Designing a helical minibinder against a cupin surface

A site that mixes exposed nonpolar side chains with charges of both signs poses a double problem: a binder must cover the greasy groups while leaving each charge with water or a partner. This site, on a cupin type-2 domain-containing protein, presented methionine, leucine, proline, tryptophan and isoleucine alongside lysine and glutamate.

Target sequence: MIWMLIKSIDNCSYTQVMDKTNLCELLHPKNENIEIGCSLAHAILEPGKASLPHKLNKSVEVYYILEGEGKMHIDNESAPVKPGDAIYIPPGSSQWIENLGDDPLKFLCVVTPPWQENDEELCI

Starting minibinder, 67 residues: SRQQRRAELEARIASLLDQLEEVENQLVANEPNLGSDEGRRREAELKTRGKSLIAQLKQARDQLRAA

Folding the sequences together gives this model.
């Protein structure tokens, strides 16, 4: 019997969320019945795809790039991103990321306070 | 039927998201033109359409939740 809580992308159910990314929520206090000040998800964008512009009104989001290459957009700024990059996204900022490479873009999403549907809205 | 109504709302939501994606693509393509009056006018038109699509999406999701 294992006391540790271990979540793996190998057993994860990915769903396409409102911003059109494929996302698996690995740790969230409401899903795991645990005390944690953030949520953690694994996201995948196929080549040529991008998330729709959106914002979190209260929560900070951090992306950590695991695989692939892309271009991150926050408000009126953009920059290339690559594996090992961490991206800070302030509350209220419009965000979207695009996969400009030939391989899947894979990244972690850390959200604090933990992600809630009513905190997220699409923007243009 | 209730099941058919839900399927129609889900299809409309998917269509609205596809149209929003197209608006985003056109905004990106128009970015080099923002130095001109025509480019800025086009941006405003695209943003107006995007806001309308977002409002329609919100309404469709509310209807699906009620159905």
């Amino acid at each position: 019997m294992i006391w540790m809580l271990i979540k793996s992308i190998d057993n994860c159910s990915y769903t396409q969320v409102m911003d059109k990314t494929n996302l698996c929520e690995l740790l969230h206090p409401k899903n795991e019945n645990i005390e944690i000040g953030c949520s953690l998800a694994h996201a995948i964008l196929e080549p040529g795809k991008a998330s729709l512009p959106h914002k979190l009104n209260k929560s900070v989001e951090v992306y950590y790039i695991l695989e692939g290459e892309g271009k991150m957009h926050i408000d009126n700024e953009s920059a290339p991103v690559k594996p090992g990059d961490a991206i800070y996204i302030p509350p209220g900022s419009s965000q979207w990321i695009e996969n400009l490479g030939d391989d899947p873009l894979k990244f972690l999403c850390v959200v604090t306070p933990p992600w809630q549907e009513n905190d997220e809205e699409l923007c243009i | 039927s209730r099941q058919q109504r839900r399927a129609e709302l889900e299809a409309r939501i998917a269509s609205l998201l596809d149209q929003l994606e197209e608006v985003e693509n056109q905004l990106v393509a128009n970015e080099p033109n923002l130095g001109s009056d025509e480019g800025r006018r086009r941006e405003a038109e695209l943003k107006t359409r995007g806001k309308s699509l977002i409002a329609q999406l919100k309404q469709a999701r509310d209807q699906l939740r009620a159905a």

All structures and binding effects described here were computed, and none was measured.

At the start, the binder's first helix paired Asp18 and Glu21 with target Lys20. Binder Glu21 also touched target Leu52, Glu24 lay against target Pro53, and Leu20 and Leu27 met target Ile124. On the second helix, Lys47 reached target Ile124, Ile54 covered target Leu122, Cys123 and Ile124, and Arg61 lay along target Met18 while pairing with target Glu117. Each design was made from, and compared with, the best one so far, called the template.

With p.Ile54Tyr, predicted affinity fell. The isoleucine had fitted against the target's C-terminal residues, whereas the tyrosine design could not be placed reliably. A large ring with a polar tip may have suited that nonpolar patch poorly.

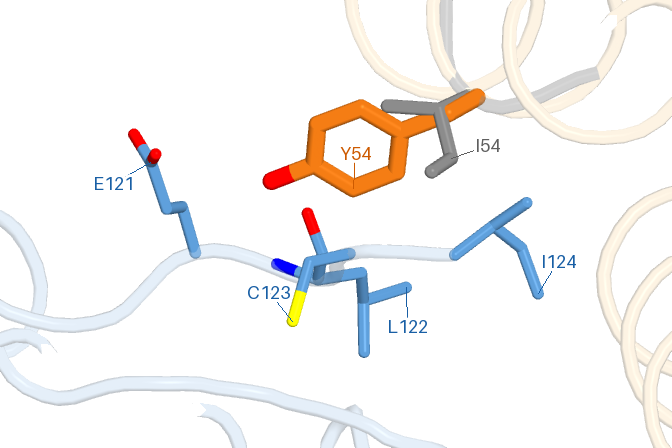
The p.Ile54Tyr variant is laid onto the template's pose, with the old side chain gray, the new one orange and target Glu121 through Ile124 blue. These views use one predicted model apiece and draw its polar contacts as dashes; a bond that most other predictions lack is treated as absent in the text.

The edit p.Val28Arg made predicted binding much stronger. On the first helix, valine had only grazed target Trp96, while arginine lay against it. The longer reach, and the attraction between a cation and an aromatic ring, plausibly explained the gain. This design became the template.

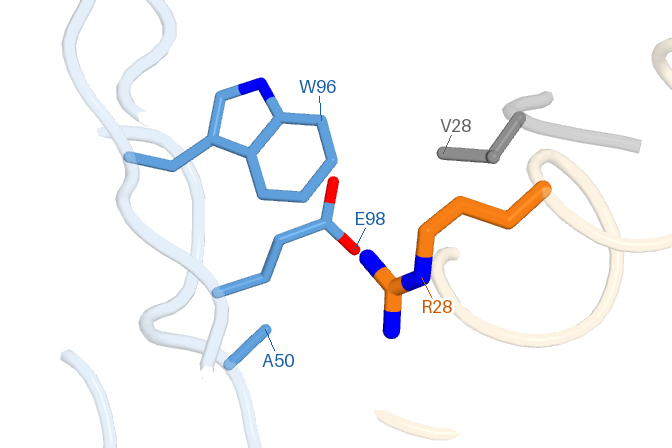
The p.Val28Arg edit is shown with target Ala50, Trp96 and Glu98.

The design p.Leu17Ile + p.Leu20Trp underperformed badly in silico. Binder position 17 still met target Met18. At position 20, leucine had touched target Leu52, and tryptophan added Pro53 and Leu122 through Ile124. Binder Leu57 also gained target Leu122, and binder Lys58 paired with target Glu121. These richer contacts did not explain the loss.

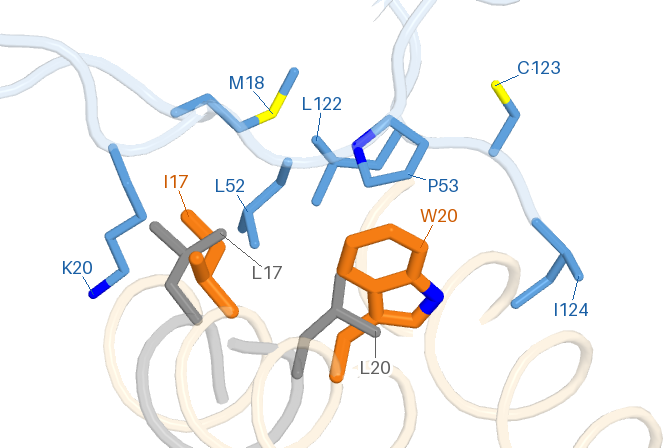
The edits p.Leu17Ile + p.Leu20Trp appear with target Met18, Leu52, Pro53 and Leu122 through Ile124.

For p.Lys47Tyr + p.Gly50Leu, predicted affinity was far lower. Both second-helix positions had just brushed target Ile124 in the template, and no dependable arrangement emerged afterward. Both side chains gained bulk, but the effect of either alone was unknown.

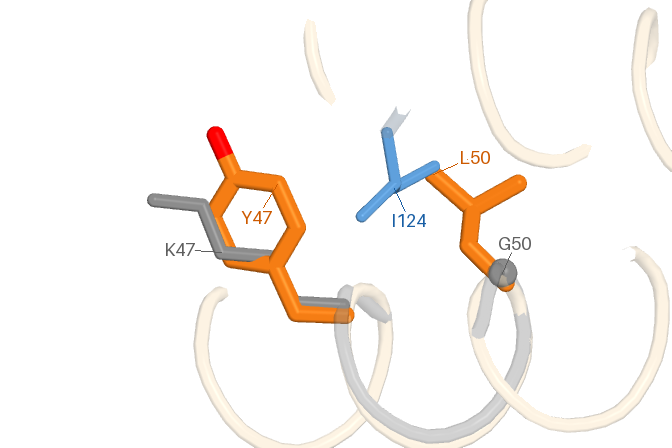
The p.Lys47Tyr + p.Gly50Leu variant is overlaid on the template's pose beside target Ile124.

Combining p.Leu17Phe + p.Glu21Asp was computed to be strongly unfavorable. Binder Leu17 had rested on target Met18, and binder Glu21 had touched target Leu52 while pairing with Lys20. The new binding geometry was uncertain. Aspartate kept the charge but may have lacked the reach, or the phenyl ring may have fitted poorly.

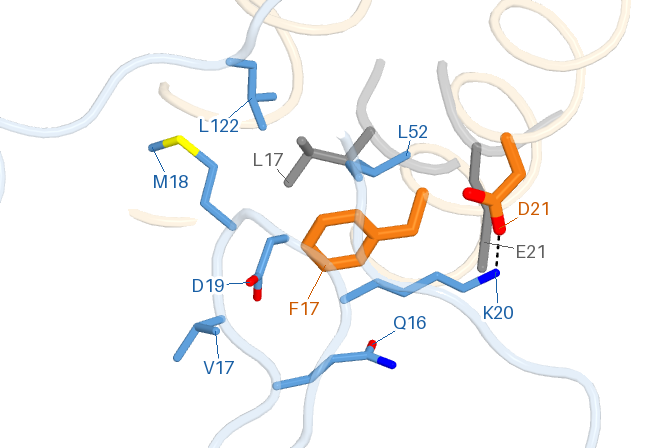
Target Met18, Lys20 and Leu52 are drawn around p.Leu17Phe + p.Glu21Asp.

Predicted affinity fell sharply with p.Leu17Ile + p.Glu21Ile. The same contacts with target Met18, Lys20 and Leu52 gave way to an unresolved interface. Isoleucine could not form a salt bridge, and branching close to the backbone at both positions may also have strained the helix.

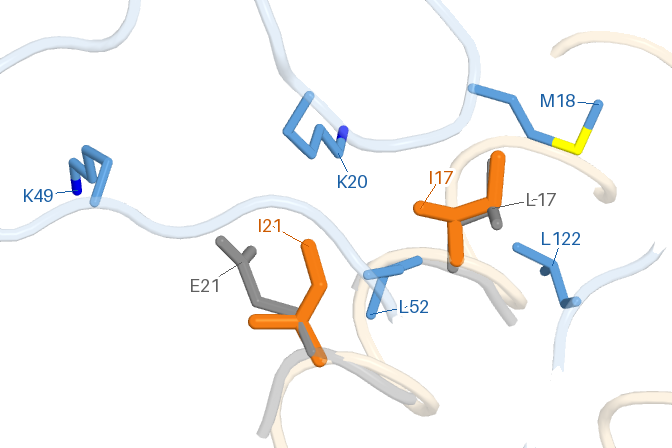
The edits p.Leu17Ile + p.Glu21Ile are seen near target Met18, Lys20 and Leu52.

With p.Asp18Ala + p.Lys47Val, predicted binding was much weaker. Binder Asp18 had formed a salt bridge with target Lys20, while binder Lys47 had scarcely reached target Ile124. The variant had no trustworthy placement. Losing the charge pair was a plausible cause, though the edits were not separated.

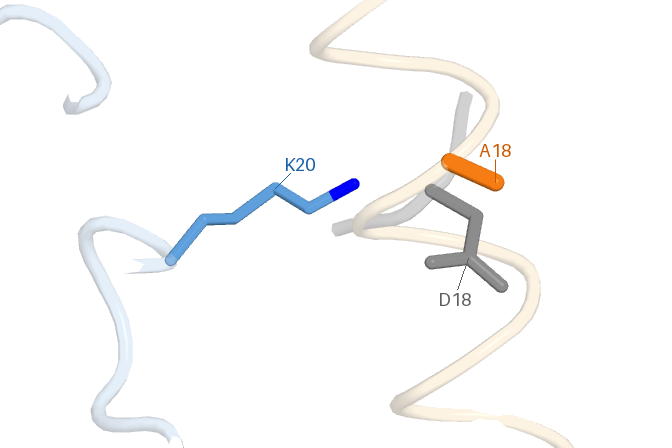
The p.Asp18Ala edit is shown beside target Lys20.

The edit p.Glu24Asp lowered predicted affinity. Glutamate had lain against target Pro53, and aspartate touched both Pro53 and Leu52. Binder Leu20 gained target Ile124 and binder Leu57 gained target Met18, but binder Ile54 lost target Cys123. The shorter side chain may have held its charge too near nonpolar surface.

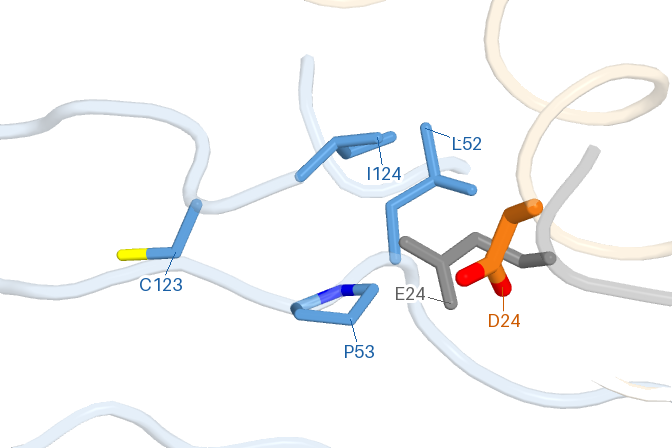
Target Leu52, Pro53, Cys123 and Ile124 accompany p.Glu24Asp.

The pair p.Leu17Trp + p.Arg28Ile greatly underperformed in silico. The template's Leu17 had met target Met18 and its Arg28 had met target Trp96, but the new contacts could not be established. Crowding near the methionine or removal of the cation beside the ring could have contributed.

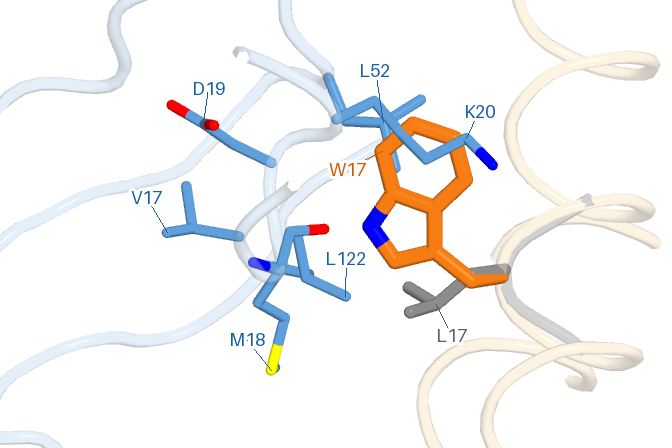
The p.Leu17Trp edit is superimposed on the template's pose near target Met18, Lys20 and Leu122.

Predicted affinity was much lower for p.Ile54Phe + p.Arg61Lys. Binder Ile54 had covered target Leu122 through Ile124, and binder Arg61 had engaged target Met18 and Glu117. No convincing complex resulted, so keeping a positive charge at position 61 was not enough in this pairing.

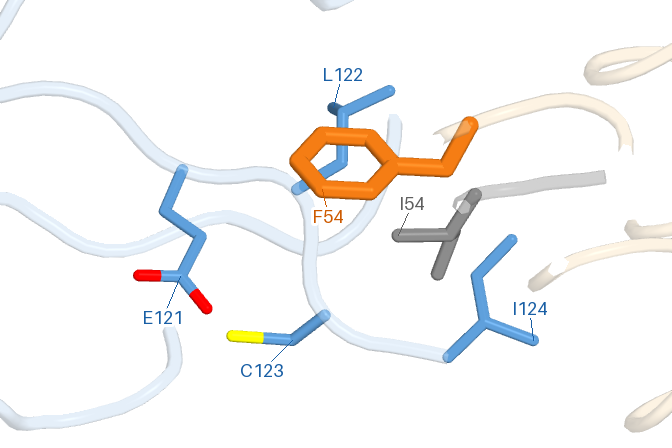
The p.Ile54Phe edit appears with target Glu121 through Ile124.

At the same positions, p.Ile54Met + p.Arg61Leu was computed to be highly unfavorable. The binder's placement was again doubtful. Leucine could not pair with target Glu117, and flexible methionine may have matched the target's C-terminal patch less well than isoleucine.

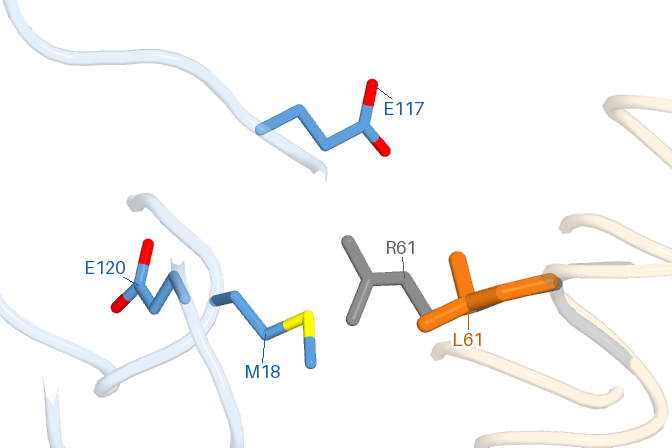
The p.Arg61Leu edit is laid onto the template's pose near target Met18, Glu117 and Glu120.

With p.Leu17Glu + p.Lys51Ile, predicted affinity fell steeply. Binder Leu17 had contacted target Met18 and binder Lys51 had leaned on target Ile124, but the variant settled into no reliable position. A carboxylate beside methionine may have been costly, although position 17 was never edited alone.

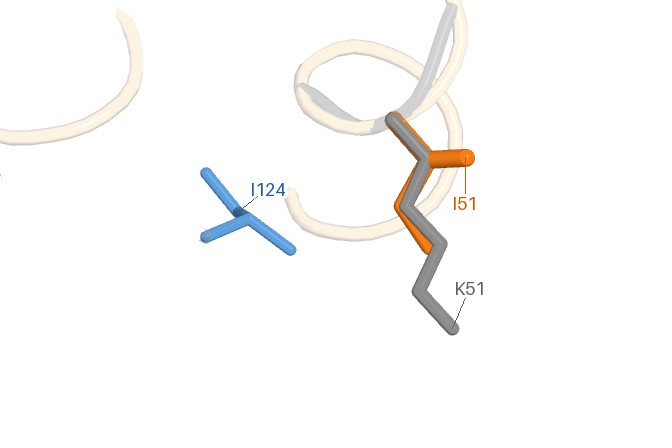
The p.Lys51Ile edit is overlaid on the template's pose beside target Ile124.

The design p.Glu24His + p.Arg28Val outperformed the template in silico. Histidine kept glutamate's contact with target Pro53 and added Trp96. The restored valine now also rested against target Trp96, and binder Val23 gained target Ile124. Only His24 distinguished this sequence from the start, so it accounted for the advantage over that design, perhaps because a compact ring suited proline and tryptophan better than a carboxylate did. This became the template, carrying His24 and Val28.

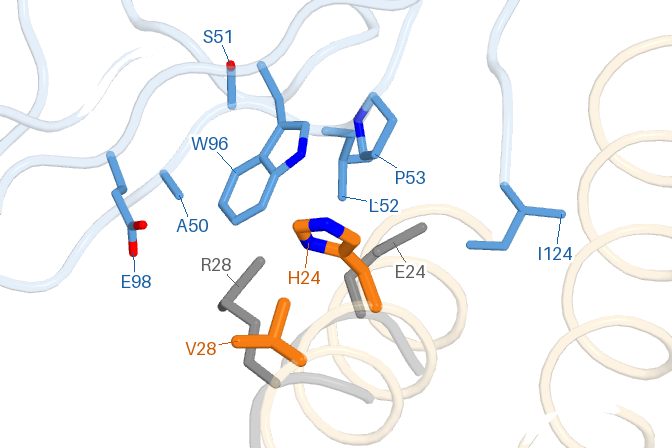
The edits p.Glu24His + p.Arg28Val are shown with target Pro53, Trp96 and Ile124.

Predicted binding was weaker with p.Glu21Asn. Asparagine preserved the packing against target Lys20 and Leu52 but lost the salt bridge to Lys20. This isolated edit suggested that the negative charge itself mattered.

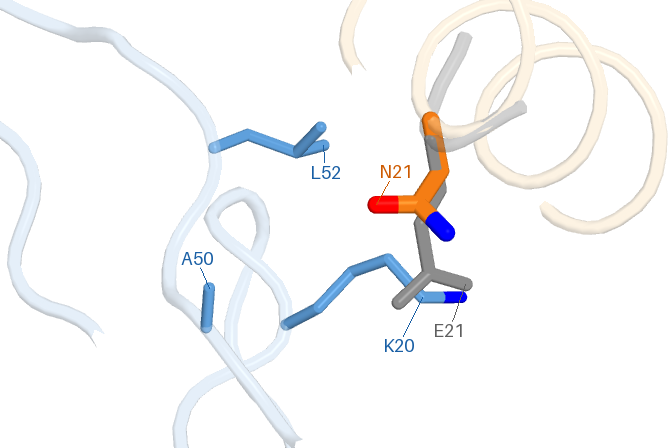
Target Lys20, Ala50 and Leu52 are drawn beside p.Glu21Asn.

For p.Leu17Met + p.Ile54Val, predicted affinity was far lower. Methionine retained target Met18 and added Lys20, but valine merely skimmed target Leu122, where isoleucine had covered Leu122 through Ile124. Binder Val23 and Leu27 also lost target Ile124. Thinner coverage of the target's C terminus was a likely contributor.

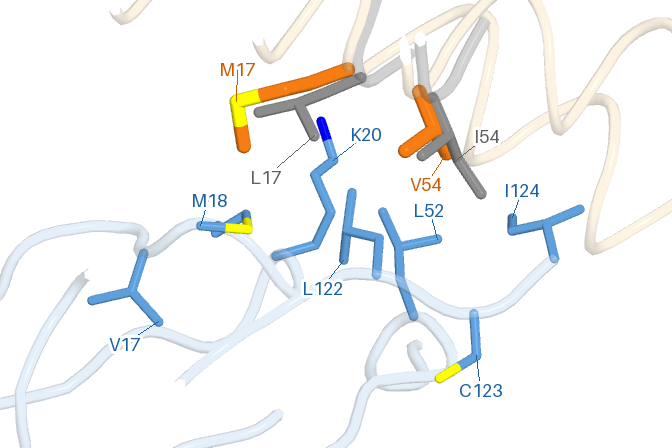
The edits p.Leu17Met + p.Ile54Val appear with target Met18, Lys20 and Leu122 through Ile124.

The pair p.Gly50Phe + p.Leu57Met left predicted affinity essentially unchanged. Phenylalanine lay against target Pro53 and Ile124, where glycine had hardly touched Ile124, while methionine gave up leucine's faint contacts with target Met18 and Leu122. Target Ile124 gained binder Lys47 and Lys51 but lost binder Val23 and Ile54, and binder Glu21 exchanged target Leu52 for a salt bridge with target Lys49. Gains and losses may have cancelled, and the template stayed.

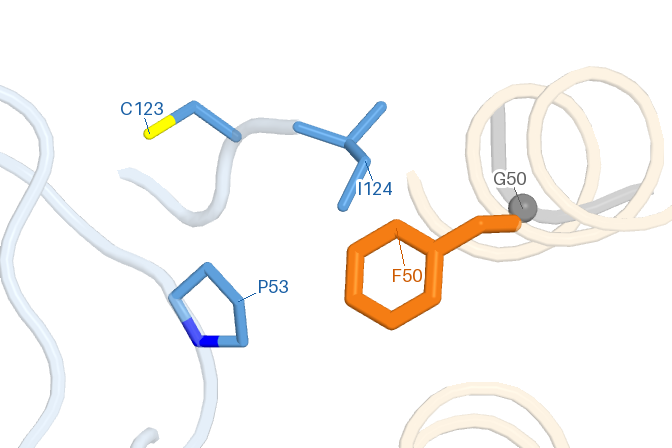
The p.Gly50Phe edit is seen with target Pro53, Cys123 and Ile124.

Predicted binding became much weaker with p.Arg61Phe + p.Arg65Gly. Both second-helix arginines had paired with target Glu117. Phenylalanine kept only target Met18, glycine made no lasting contact, and binder Leu17 lost target Met18. Nonpolar packing apparently could not replace the charge pairing.

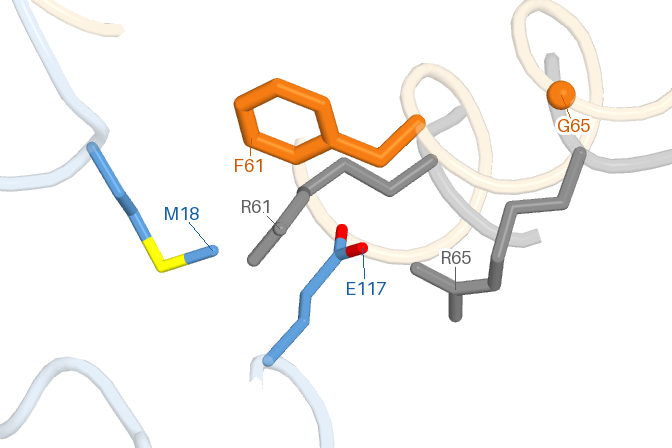
Target Met18 and Glu117 are shown with p.Arg61Phe + p.Arg65Gly.

The combination p.His24Tyr + p.Lys51Arg was computed to be very unfavorable. Tyrosine kept target Pro53 but left Trp96 for Leu52, Cys123 and Ile124, hydrogen bonding to the Cys123 backbone. Arginine met target Ile124 more fully than lysine had, while binder Val23 and Ile54 lost it, and binder Val28 lost target Trp96. Uncovering the tryptophan may have outweighed the new contacts.

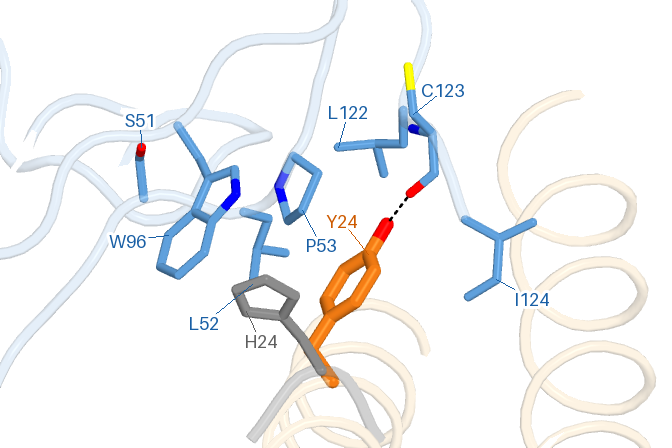
The p.His24Tyr edit appears among target Leu52, Pro53, Trp96, Cys123 and Ile124.

With p.Gly50Trp + p.Lys51Asp, predicted affinity rose. Both original residues had only grazed target Ile124. Tryptophan spread across target Pro53, Leu122, Cys123 and Ile124, while aspartate made no persistent contact. Binder Lys47 gained target Ile124, binder Val23 lost it, and binder Ile54 retained only target Leu122. The broad ring plausibly took over coverage of this patch, although neither edit was tested alone. Both were kept.

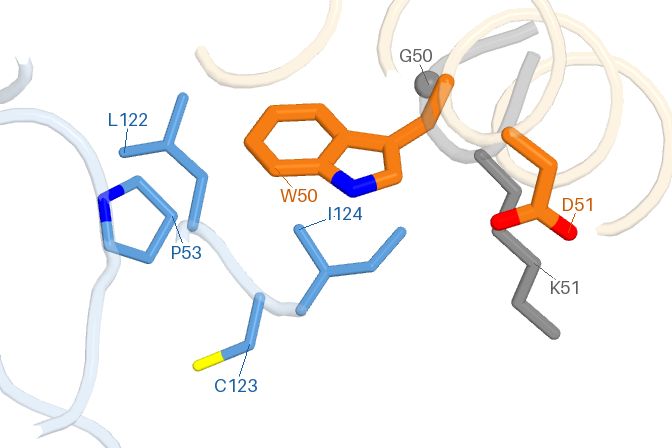
The edits p.Gly50Trp + p.Lys51Asp are drawn with target Pro53 and Leu122 through Ile124.

That design was the best overall. It differed from the start by p.Glu24His + p.Gly50Trp + p.Lys51Asp, its predicted affinity was far higher, and its interface was modelled with confidence.

Final sequence: SRQQRRAELEARIASLLDQLEEVHNQLVANEPNLGSDEGRRREAELKTRWDSLIAQLKQARDQLRAA

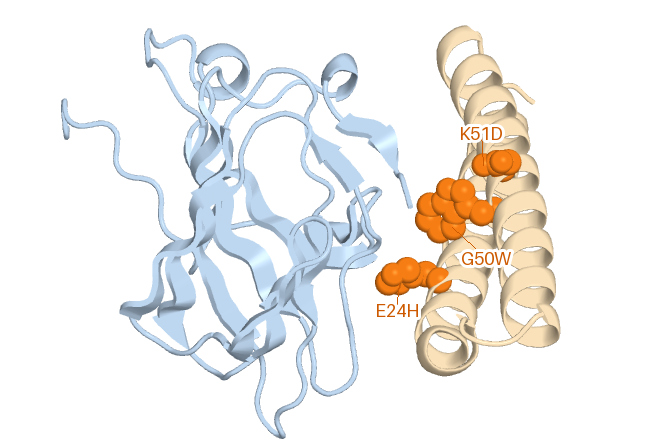
The whole final complex is shown with the target pale blue, the binder pale orange and side chains that differ from the start as orange spheres.

Overall, the predictions favored nonpolar coverage flanked by matched charges. Acidic binder residues at 18 and 21 faced target Lys20, arginines at 61 and 65 faced target Glu117, and leucine at 17 rested on target Met18. Target Trp96 was best served by binder His24, which also met target Pro53, together with binder Val28; arginine at 28 helped when position 24 was glutamate. The target's C terminus was best covered by binder Trp50, introduced with Asp51 and supported by Leu27, Lys47 and Ile54.

The predictions disfavored a neutral asparagine at binder position 21, aspartate at 24 and tyrosine at 54. Less directly, paired edits argued against replacing binder Leu17 or Ile54, removing the salt bridges, or placing tryptophan at 20 or tyrosine at 24, even where those rings touched more of the target.